Interviewer: What is the target?

Designer: It is the putative transcriptional regulatory protein PdtaR from Novipirellula aureliae, possibly just one domain of it.

Interviewer: The target sequence is: MLPTTCSLRILIADDEQDIREYFERLLPRLGHHLIGQAADGVELLELVERDPPDLIITDVMMPRLDGIQAVEKIAKQYSVPIIMISSLDRPSALPNQFIIDYLVKPFGAAELDAAIKRSASPPHRE

The starting binder, a 113-residue nanobody, is: QVQLVESGGGLVQPGRSLRLSCAASGYTVSGEIMAWYRQAPGKQRELVASIYALGLTEYADSVKGRFTISRDNGKNTVYLQMNSLKPEDTAVYYCNVFIDDYWGQGTQVTVSS

In silico complex, binder last:
């Protein structure tokens, strides 16, 4: 019995072009819309303000403004769930209530899909 | 008719090297995201290494510095060079296509003194 997956409007942030292209190809196949992609935390903030998403997937280590700093700023105005991705080990406690999952690189499509499904709320869930 | 055929596995002593090959047919590996997974007896399958379309590579912490993923587009083949092998590397190794989720049948690697 699989949960119903809602199509989400997703923003991604990662400073690696190969990773951004991976998401661009994978997310539509998982039934979601990539509505923007950022190479750093500053671009991510600009995209969120312009067009708030249903979900953010962001790398921890990025130039100018890292993912943790970007999430802290976003959380002041938006209640958007966030999946962090990183080559660093998963911390014992996630630093922000909106960070609902943390994926350690490398990860496969199934792990990403599962994390996205955990972030989604089916219509009328309550 | 996509086929991924792994080869190059075997029994080796700790500290030795092996090179695994994944020959693809019915599918072009150039510009694709390719991966090696492994599954040890009684354990879940785990991602070992990936190579992205533009050449970015990523490795599980347990193999960093010892394993190298690479690709030869002319031979439509992906490789895993495994150096300084440890008994903990004993597993069936599988080639995988990330986006289209194709899998090979696997090749056994056994590291034993």
């Amino acid at each position: 019995m699989l949960p119903t997956t809602c199509s989400l409007r997703i923003l991604i942030a990662d400073d690696e072009q190969d990773i951004r292209e991976y998401f661009e190809r994978l997310l539509p196949r998982l039934g979601h819309h990539l509505i923007g992609q950022a190479a750093d935390g500053v671009e991510l903030l600009e995209l969120v303000e312009r067009d708030p998403p249903d979900l953010i997937i962001t790398d921890v280590m990025m130039p100018r403004l890292d993912g943790i700093q970007a999430v802290e700023k976003i959380a002041k105005q938006y209640s958007v769930p966030i999946i962090m991705i990183s080559s660093l080990d998963r911390p014992s406690a996630l630093p922000n209530q909106f960070i609902i999952d943390y994926l350690v690189k490398p990860f496969g499509a199934a792990e990403l899909d599962a994390a996205i499904k955990r972030s989604a709320s089916p219509p009328h869930r309550e | 008719q996509v086929q991924l055929v792994e080869s190059g596995g075997g029994l080796v002593q700790p500290g030795r090297s092996l090179r695994l090959s994944c020959a693809a047919s019915g599918y072009t590996v150039s510009g694709e995201i390719m991966a090696w997974y492994r599954q040890a007896p009684g354990k879940q399958r785990e991602l070992v290494a990936s190579i992205y379309a533009l050449g970015l590579t990523e490795y599980a912490d347990s193999v960093k510095g010892r394993f190298t993923i690479s690709r030869d587009n002319g031979k439509n083949t992906v490789y895993l060079q495994m150096n300084s092998l440890k008994p903990e590397d004993t597993a069936v190794y599988y080639c995988n296509v990330f986006i289209d989720d194709y899998w090979g049948q696997g090749t056994q690697v056994t590291v034993s003194s």

Where does it sit?

Designer: Numbering each chain sequentially, it covers a helical stretch of the target from Gln17 to Arg29 and a loop from Lys105 to Gly108. All structures and binding effects here are computed, not measured.

Interviewer: What would you expect L54R, in the binder's CDR2, to do to binding?

Designer: Probably strengthen it. Like leucine, arginine packs on target Gln17 and Asp18 and hydrogen-bonds to Asp18 through the backbone. It adds a salt bridge to target Glu21, so positive charge seems to suit this acidic patch. This becomes the parent sequence, the best so far, on which the next round builds.

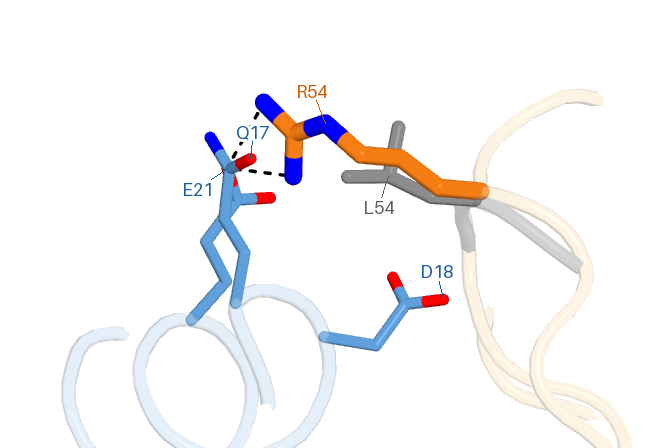
L54R beside target Gln17, Asp18 and Glu21, with the old side chain gray, the new one orange and target residues blue. In every panel, a dashed line is a polar contact in that particular model; the discussion ignores those that don't recur across predictions.

Interviewer: Would A53S/R54L/E58K outcompete the parent sequence?

Designer: No, it is predicted to lose badly. No reliable pose emerges. It gives up the bridge to target Glu21 and puts a positive charge where binder Glu58 lay against target Lys105. Repulsion is plausible, but these CDR2 replacements cannot be judged separately.

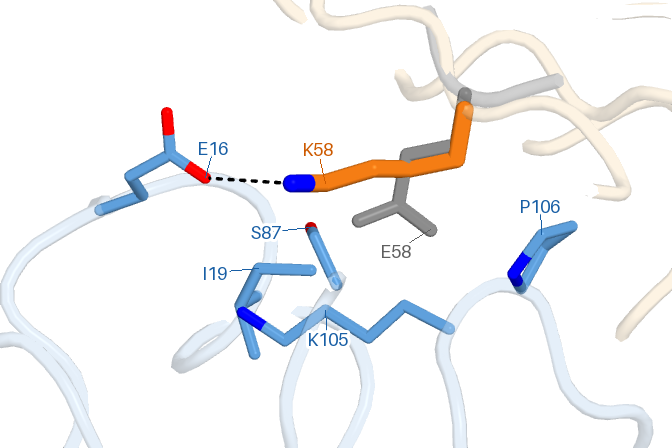
E58K with target Glu16, Ile19, Ser87, Lys105 and Pro106.

Interviewer: I need a binder at least as good as the parent sequence. Does Y52S clear that bar?

Designer: No, it is predicted to fall far short. Tyr52 in CDR2 rests on target Asp18, Ile19 and Tyr22. Serine is probably too small to cover that surface, and the complex becomes uncertain.

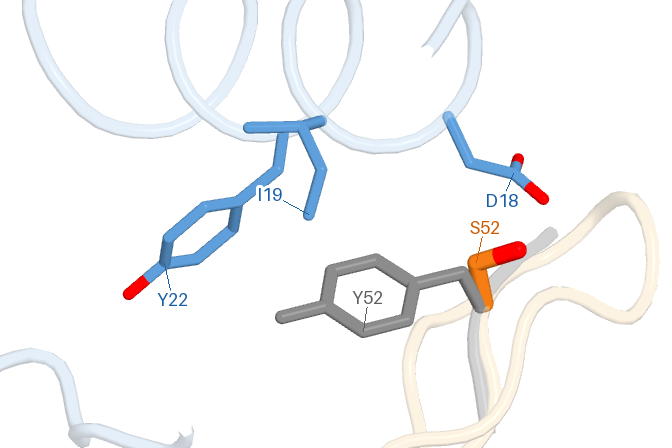
Y52S laid onto the earlier pose, with target Asp18, Ile19 and Tyr22.

Interviewer: Does Y52E/E58D/F98S hold the target more tightly?

Designer: No, its predicted grip loosens greatly. It has no dependable pose. It shortens binder residue 58 and removes two rings that meet target Tyr22, including Phe98 in CDR3. Lost packing is a likely cause, though no single replacement is isolated.

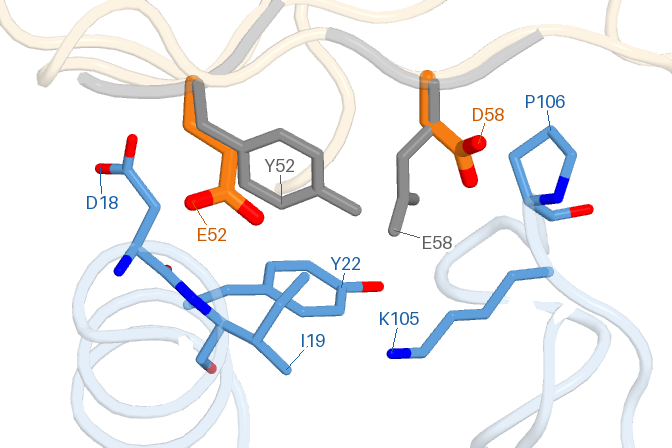
Y52E and E58D laid onto the earlier pose, with target Asp18, Ile19, Tyr22, Lys105 and Pro106.

Interviewer: What should I expect from I99M, in CDR3?

Designer: Probably weaker binding. Isoleucine nestles against target Tyr22, Arg25, Leu26 and Arg29, with a backbone hydrogen bond to Arg29. Methionine keeps only the packing on Arg29, suggesting that the branched shape fits this helix better.

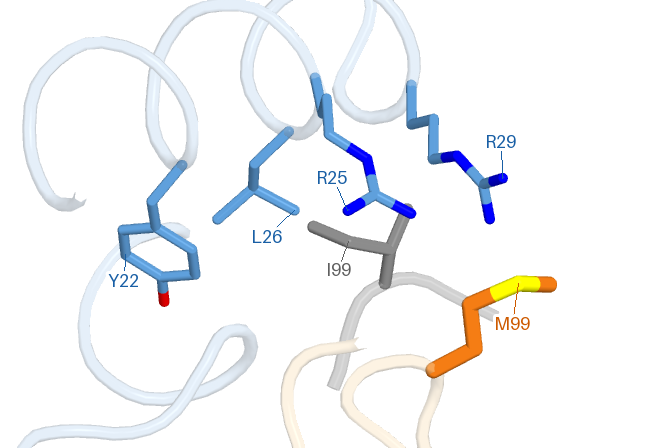
I99M with target Tyr22, Arg25, Leu26 and Arg29.

Interviewer: Would S50D/L56T/I99V beat the parent sequence?

Designer: No, it would be expected to lose heavily. Its placement is unresolved. Binder Ser50 only grazes target Pro106, but Leu56 covers target Glu16, Asp18 and Ile19, and Ile99 lines the helix. Shrinking both while adding a charge may cost too much packing.

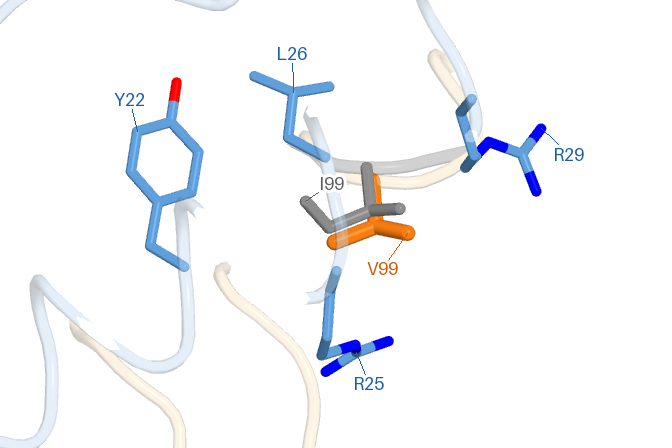
I99V laid onto the earlier pose, with target Tyr22, Arg25, Leu26 and Arg29.

Interviewer: Does Y52P at least match the parent sequence?

Designer: No, it is predicted to be far weaker. No convincing complex forms in the model. Proline presumably cannot reproduce tyrosine's reach across target Asp18, Ile19 and Tyr22, and it may also distort CDR2.

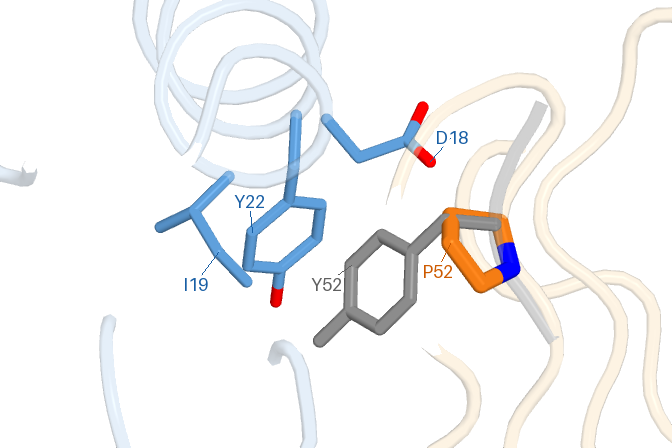
Y52P laid onto the earlier pose, with target Asp18, Ile19 and Tyr22.

Interviewer: Does A53K/R54Y/I99D grip more tightly?

Designer: No, its modelled grip is much looser. The pose is uncertain. Binder Ala53, whose backbone bonds to target Asp18, becomes bulky, the bridge to target Glu21 is forfeited, and an acid replaces the isoleucine against target Leu26. Any of these could contribute.

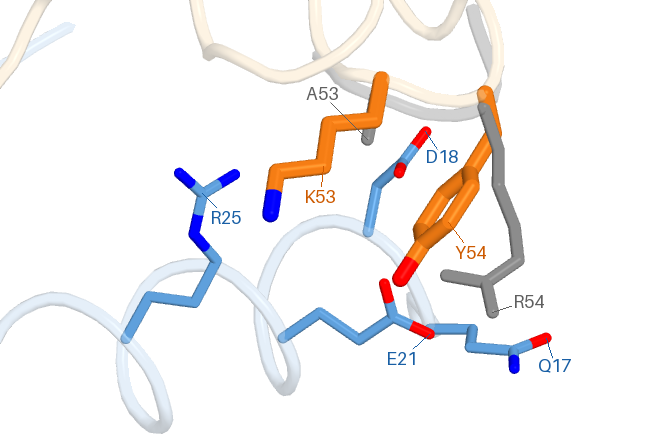
R54Y and A53K laid onto the earlier pose, with target Gln17, Asp18, Glu21 and Arg25.

Interviewer: What might L56V do to binding?

Designer: Probably weaken it. Valine keeps the contacts with target Glu16 and Asp18 but no longer reaches Ile19. Binder Ala53 also loses its backbone bond to Asp18, and Phe98 leaves target Gly108. Leucine's extra length may help seat the whole interface.

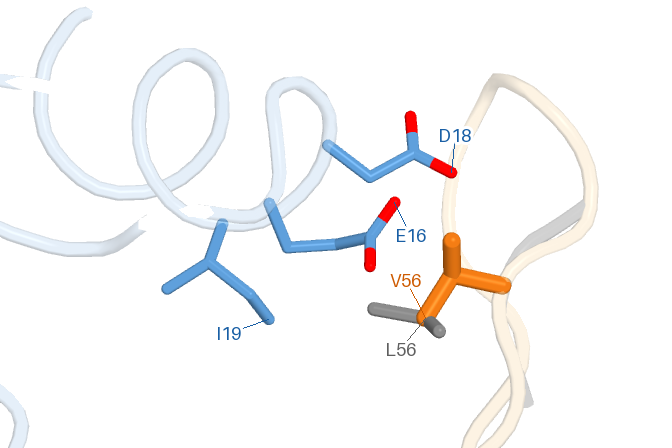
L56V with target Glu16, Asp18 and Ile19.

Interviewer: Would Y52I/L56N/E58I win out over the parent sequence?

Designer: No, it is predicted to trail far behind. It cannot be placed reliably. Both binder residues covering target Ile19 change, as does the one against target Lys105 and Pro106. Uncovering Ile19 is one possible explanation.

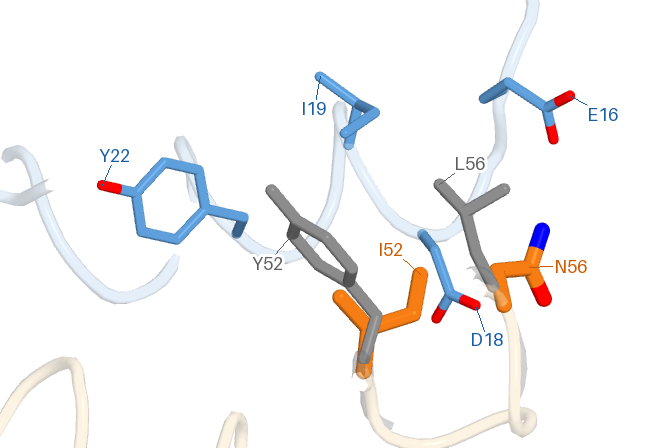
Y52I and L56N laid onto the earlier pose, with target Glu16, Asp18, Ile19 and Tyr22.

Interviewer: Does Y52N/Y59I/D100E come up to the parent sequence?

Designer: No, it is expected to fall well short. Again the pose is unsettled. Binder Tyr59 only brushes target Pro106, and residue 100, which bridges to target Arg29, stays acidic. Earlier rounds make the loss of binder Tyr52 the main suspect, without proving it.

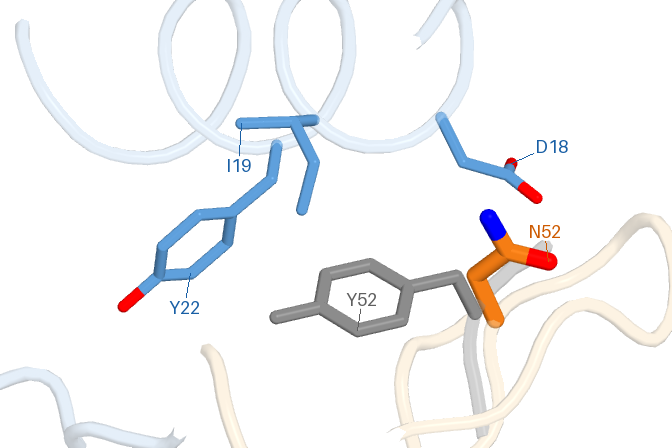
Y52N laid onto the earlier pose, with target Asp18, Ile19 and Tyr22.

Interviewer: Does F98I hold on more tightly?

Designer: Yes, according to the prediction. Isoleucine keeps phenylalanine's contact with target Tyr22 but drops Gly108, and binder Ile99 comes off Tyr22. The contacts do not explain the gain, though a ring is evidently unnecessary here. This becomes the parent sequence.

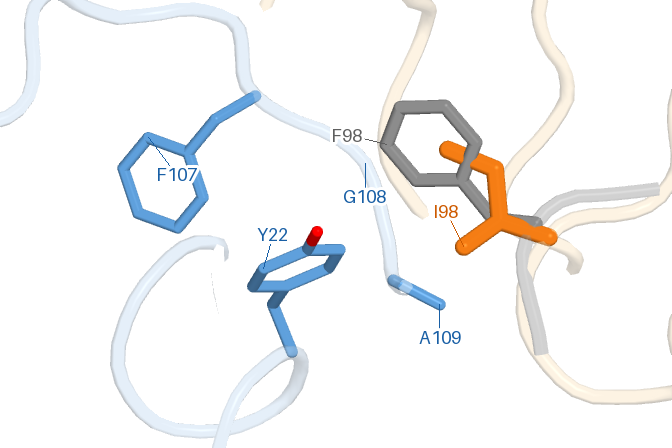
F98I with target Tyr22, Phe107, Gly108 and Ala109.

Interviewer: What would you expect of G55F?

Designer: Probably much weaker binding. Gly55 in CDR2 makes a backbone hydrogen bond to target Asp18, and with phenylalanine no trustworthy pose remains. The turn may need glycine's flexibility, or may lack room for a ring.

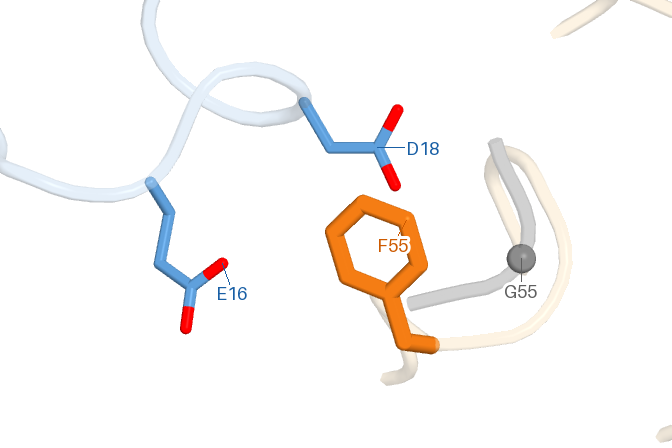
G55F laid onto the earlier pose, with target Glu16 and Asp18.

Interviewer: Would E32Q, in CDR1, outcompete the parent sequence?

Designer: Plausibly not; the two are predicted to be evenly matched. A salt bridge to target Arg25 becomes a hydrogen bond, and binder Arg54 loses a bridge to target Asp18 that it has in the parent. A neutral polar partner seems enough for Arg25. The parent sequence stays.

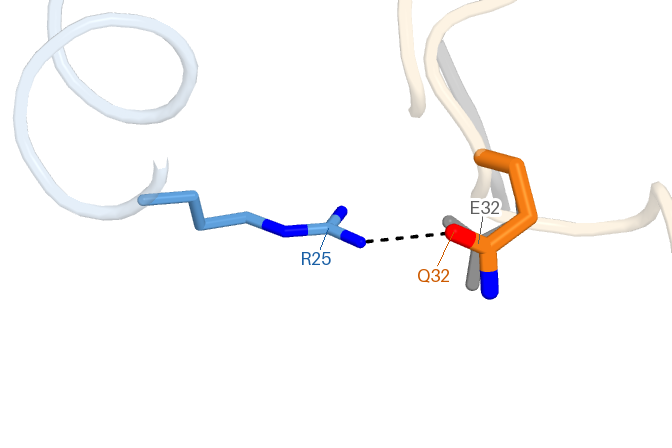
E32Q with target Arg25.

Interviewer: Does I33D meet the standard of the parent sequence?

Designer: No, it is predicted to miss by a long way. Ile33 in CDR1 leans on target Tyr22, and the variant has no secure pose. Burying a charge against that ring is probably costly.

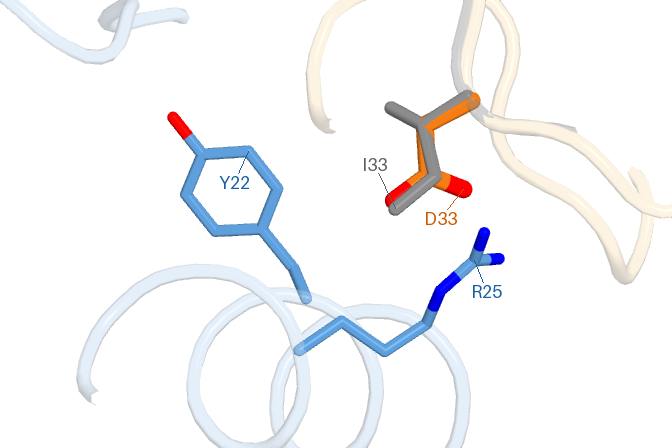
I33D laid onto the earlier pose, with target Tyr22 and Arg25.

Interviewer: Does E32Q/I33P/E58L hold the target more firmly?

Designer: Yes, the modelled grip tightens. Gln32 hydrogen-bonds to target Arg25 in place of the salt bridge, while Pro33 keeps the packing on target Tyr22, and Leu58 that on target Lys105 and Pro106. Elsewhere, the binder's framework Tyr37 gains a hydrogen bond to target Glu111, and Ile98 reaches target Gly108 and Ala109, though Ile99 leaves target Arg29. E32Q alone was predicted to change little, but the credit cannot be divided further. All three carry into the parent sequence.

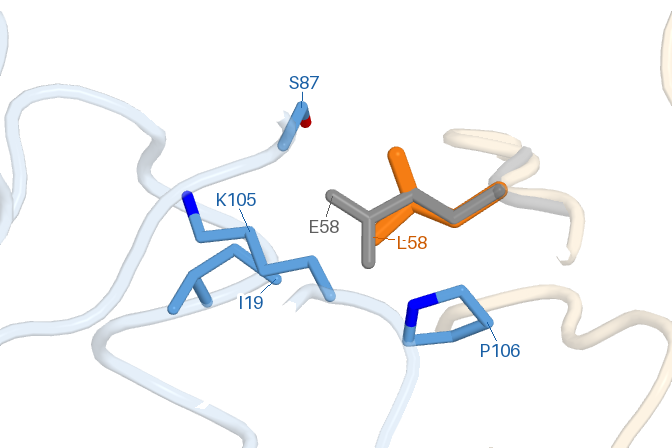
E58L with target Ile19, Ser87, Lys105 and Pro106.

Interviewer: What would R54Q do to binding?

Designer: Probably weaken it greatly. Glutamine keeps the backbone bond and packing with target Asp18, but loses Gln17 and the salt bridges to Asp18 and Glu21. Binder Tyr37 and Ile98 also lose their recent gains. Both charge and reach seem to matter.

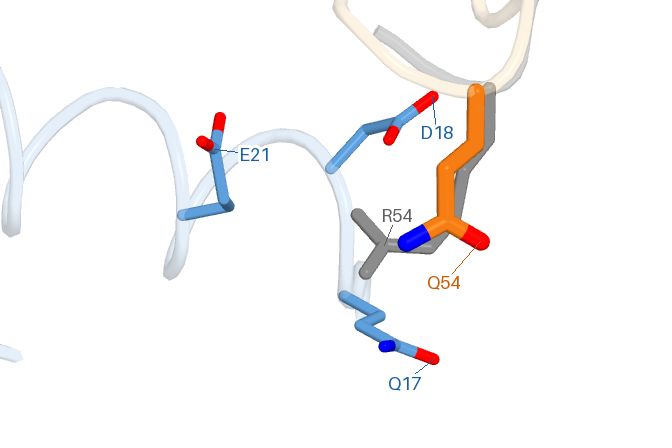
R54Q with target Gln17, Asp18 and Glu21.

Interviewer: Would R54S outcompete the parent sequence?

Designer: No, it is predicted to lose by a wide margin. Serine keeps the backbone bond and adds a hydrogen bond to target Asp18, but that apparently cannot replace arginine's packing and salt bridges. Binder Ile98 again leaves target Gly108 and Ala109.

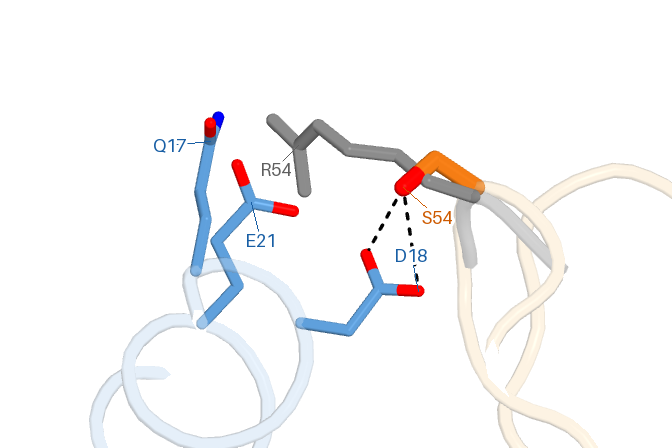
R54S with target Gln17, Asp18 and Glu21.

Interviewer: Which design is best overall?

Designer: The one carrying E32Q/I33P/L54R/E58L/F98I. It has a confidently modelled interface and is predicted to bind far better than the start. Its sequence is: QVQLVESGGGLVQPGRSLRLSCAASGYTVSGQPMAWYRQAPGKQRELVASIYARGLTLYADSVKGRFTISRDNGKNTVYLQMNSLKPEDTAVYYCNVIIDDYWGQGTQVTVSS

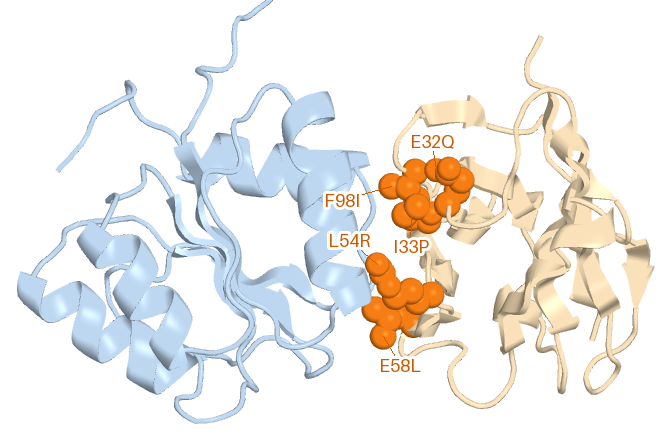
The final complex, with the target pale blue, the binder pale orange and the side chains that differ from the start as orange spheres.

Interviewer: So what does this target want from a binder?

Designer: At the target's acidic patch, the predictions favor a long, positive Arg54 reaching Asp18 and Glu21, with the backbone of binder residues 54 to 56 bonding to Asp18. They favor keeping binder Gly55 in that turn, and Tyr52 and Leu56 over target Ile19.

Around target Tyr22, they favor the binder's Tyr52 ring and nonpolar side chains: proline or isoleucine at 33, and isoleucine at 98 and 99. Target Arg25 accepts glutamine or glutamate at binder position 32, while binder Asp100 pairs with target Arg29. The target's Lys105 to Phe107 stretch is covered by binder Leu47 and Leu58, although neither is tested alone.

The predictions argue against replacing Tyr52, shortening Leu56, putting a bulky residue at 55, removing the charge at 54, using methionine at 99, or placing an acid at 33 against the target's Tyr22.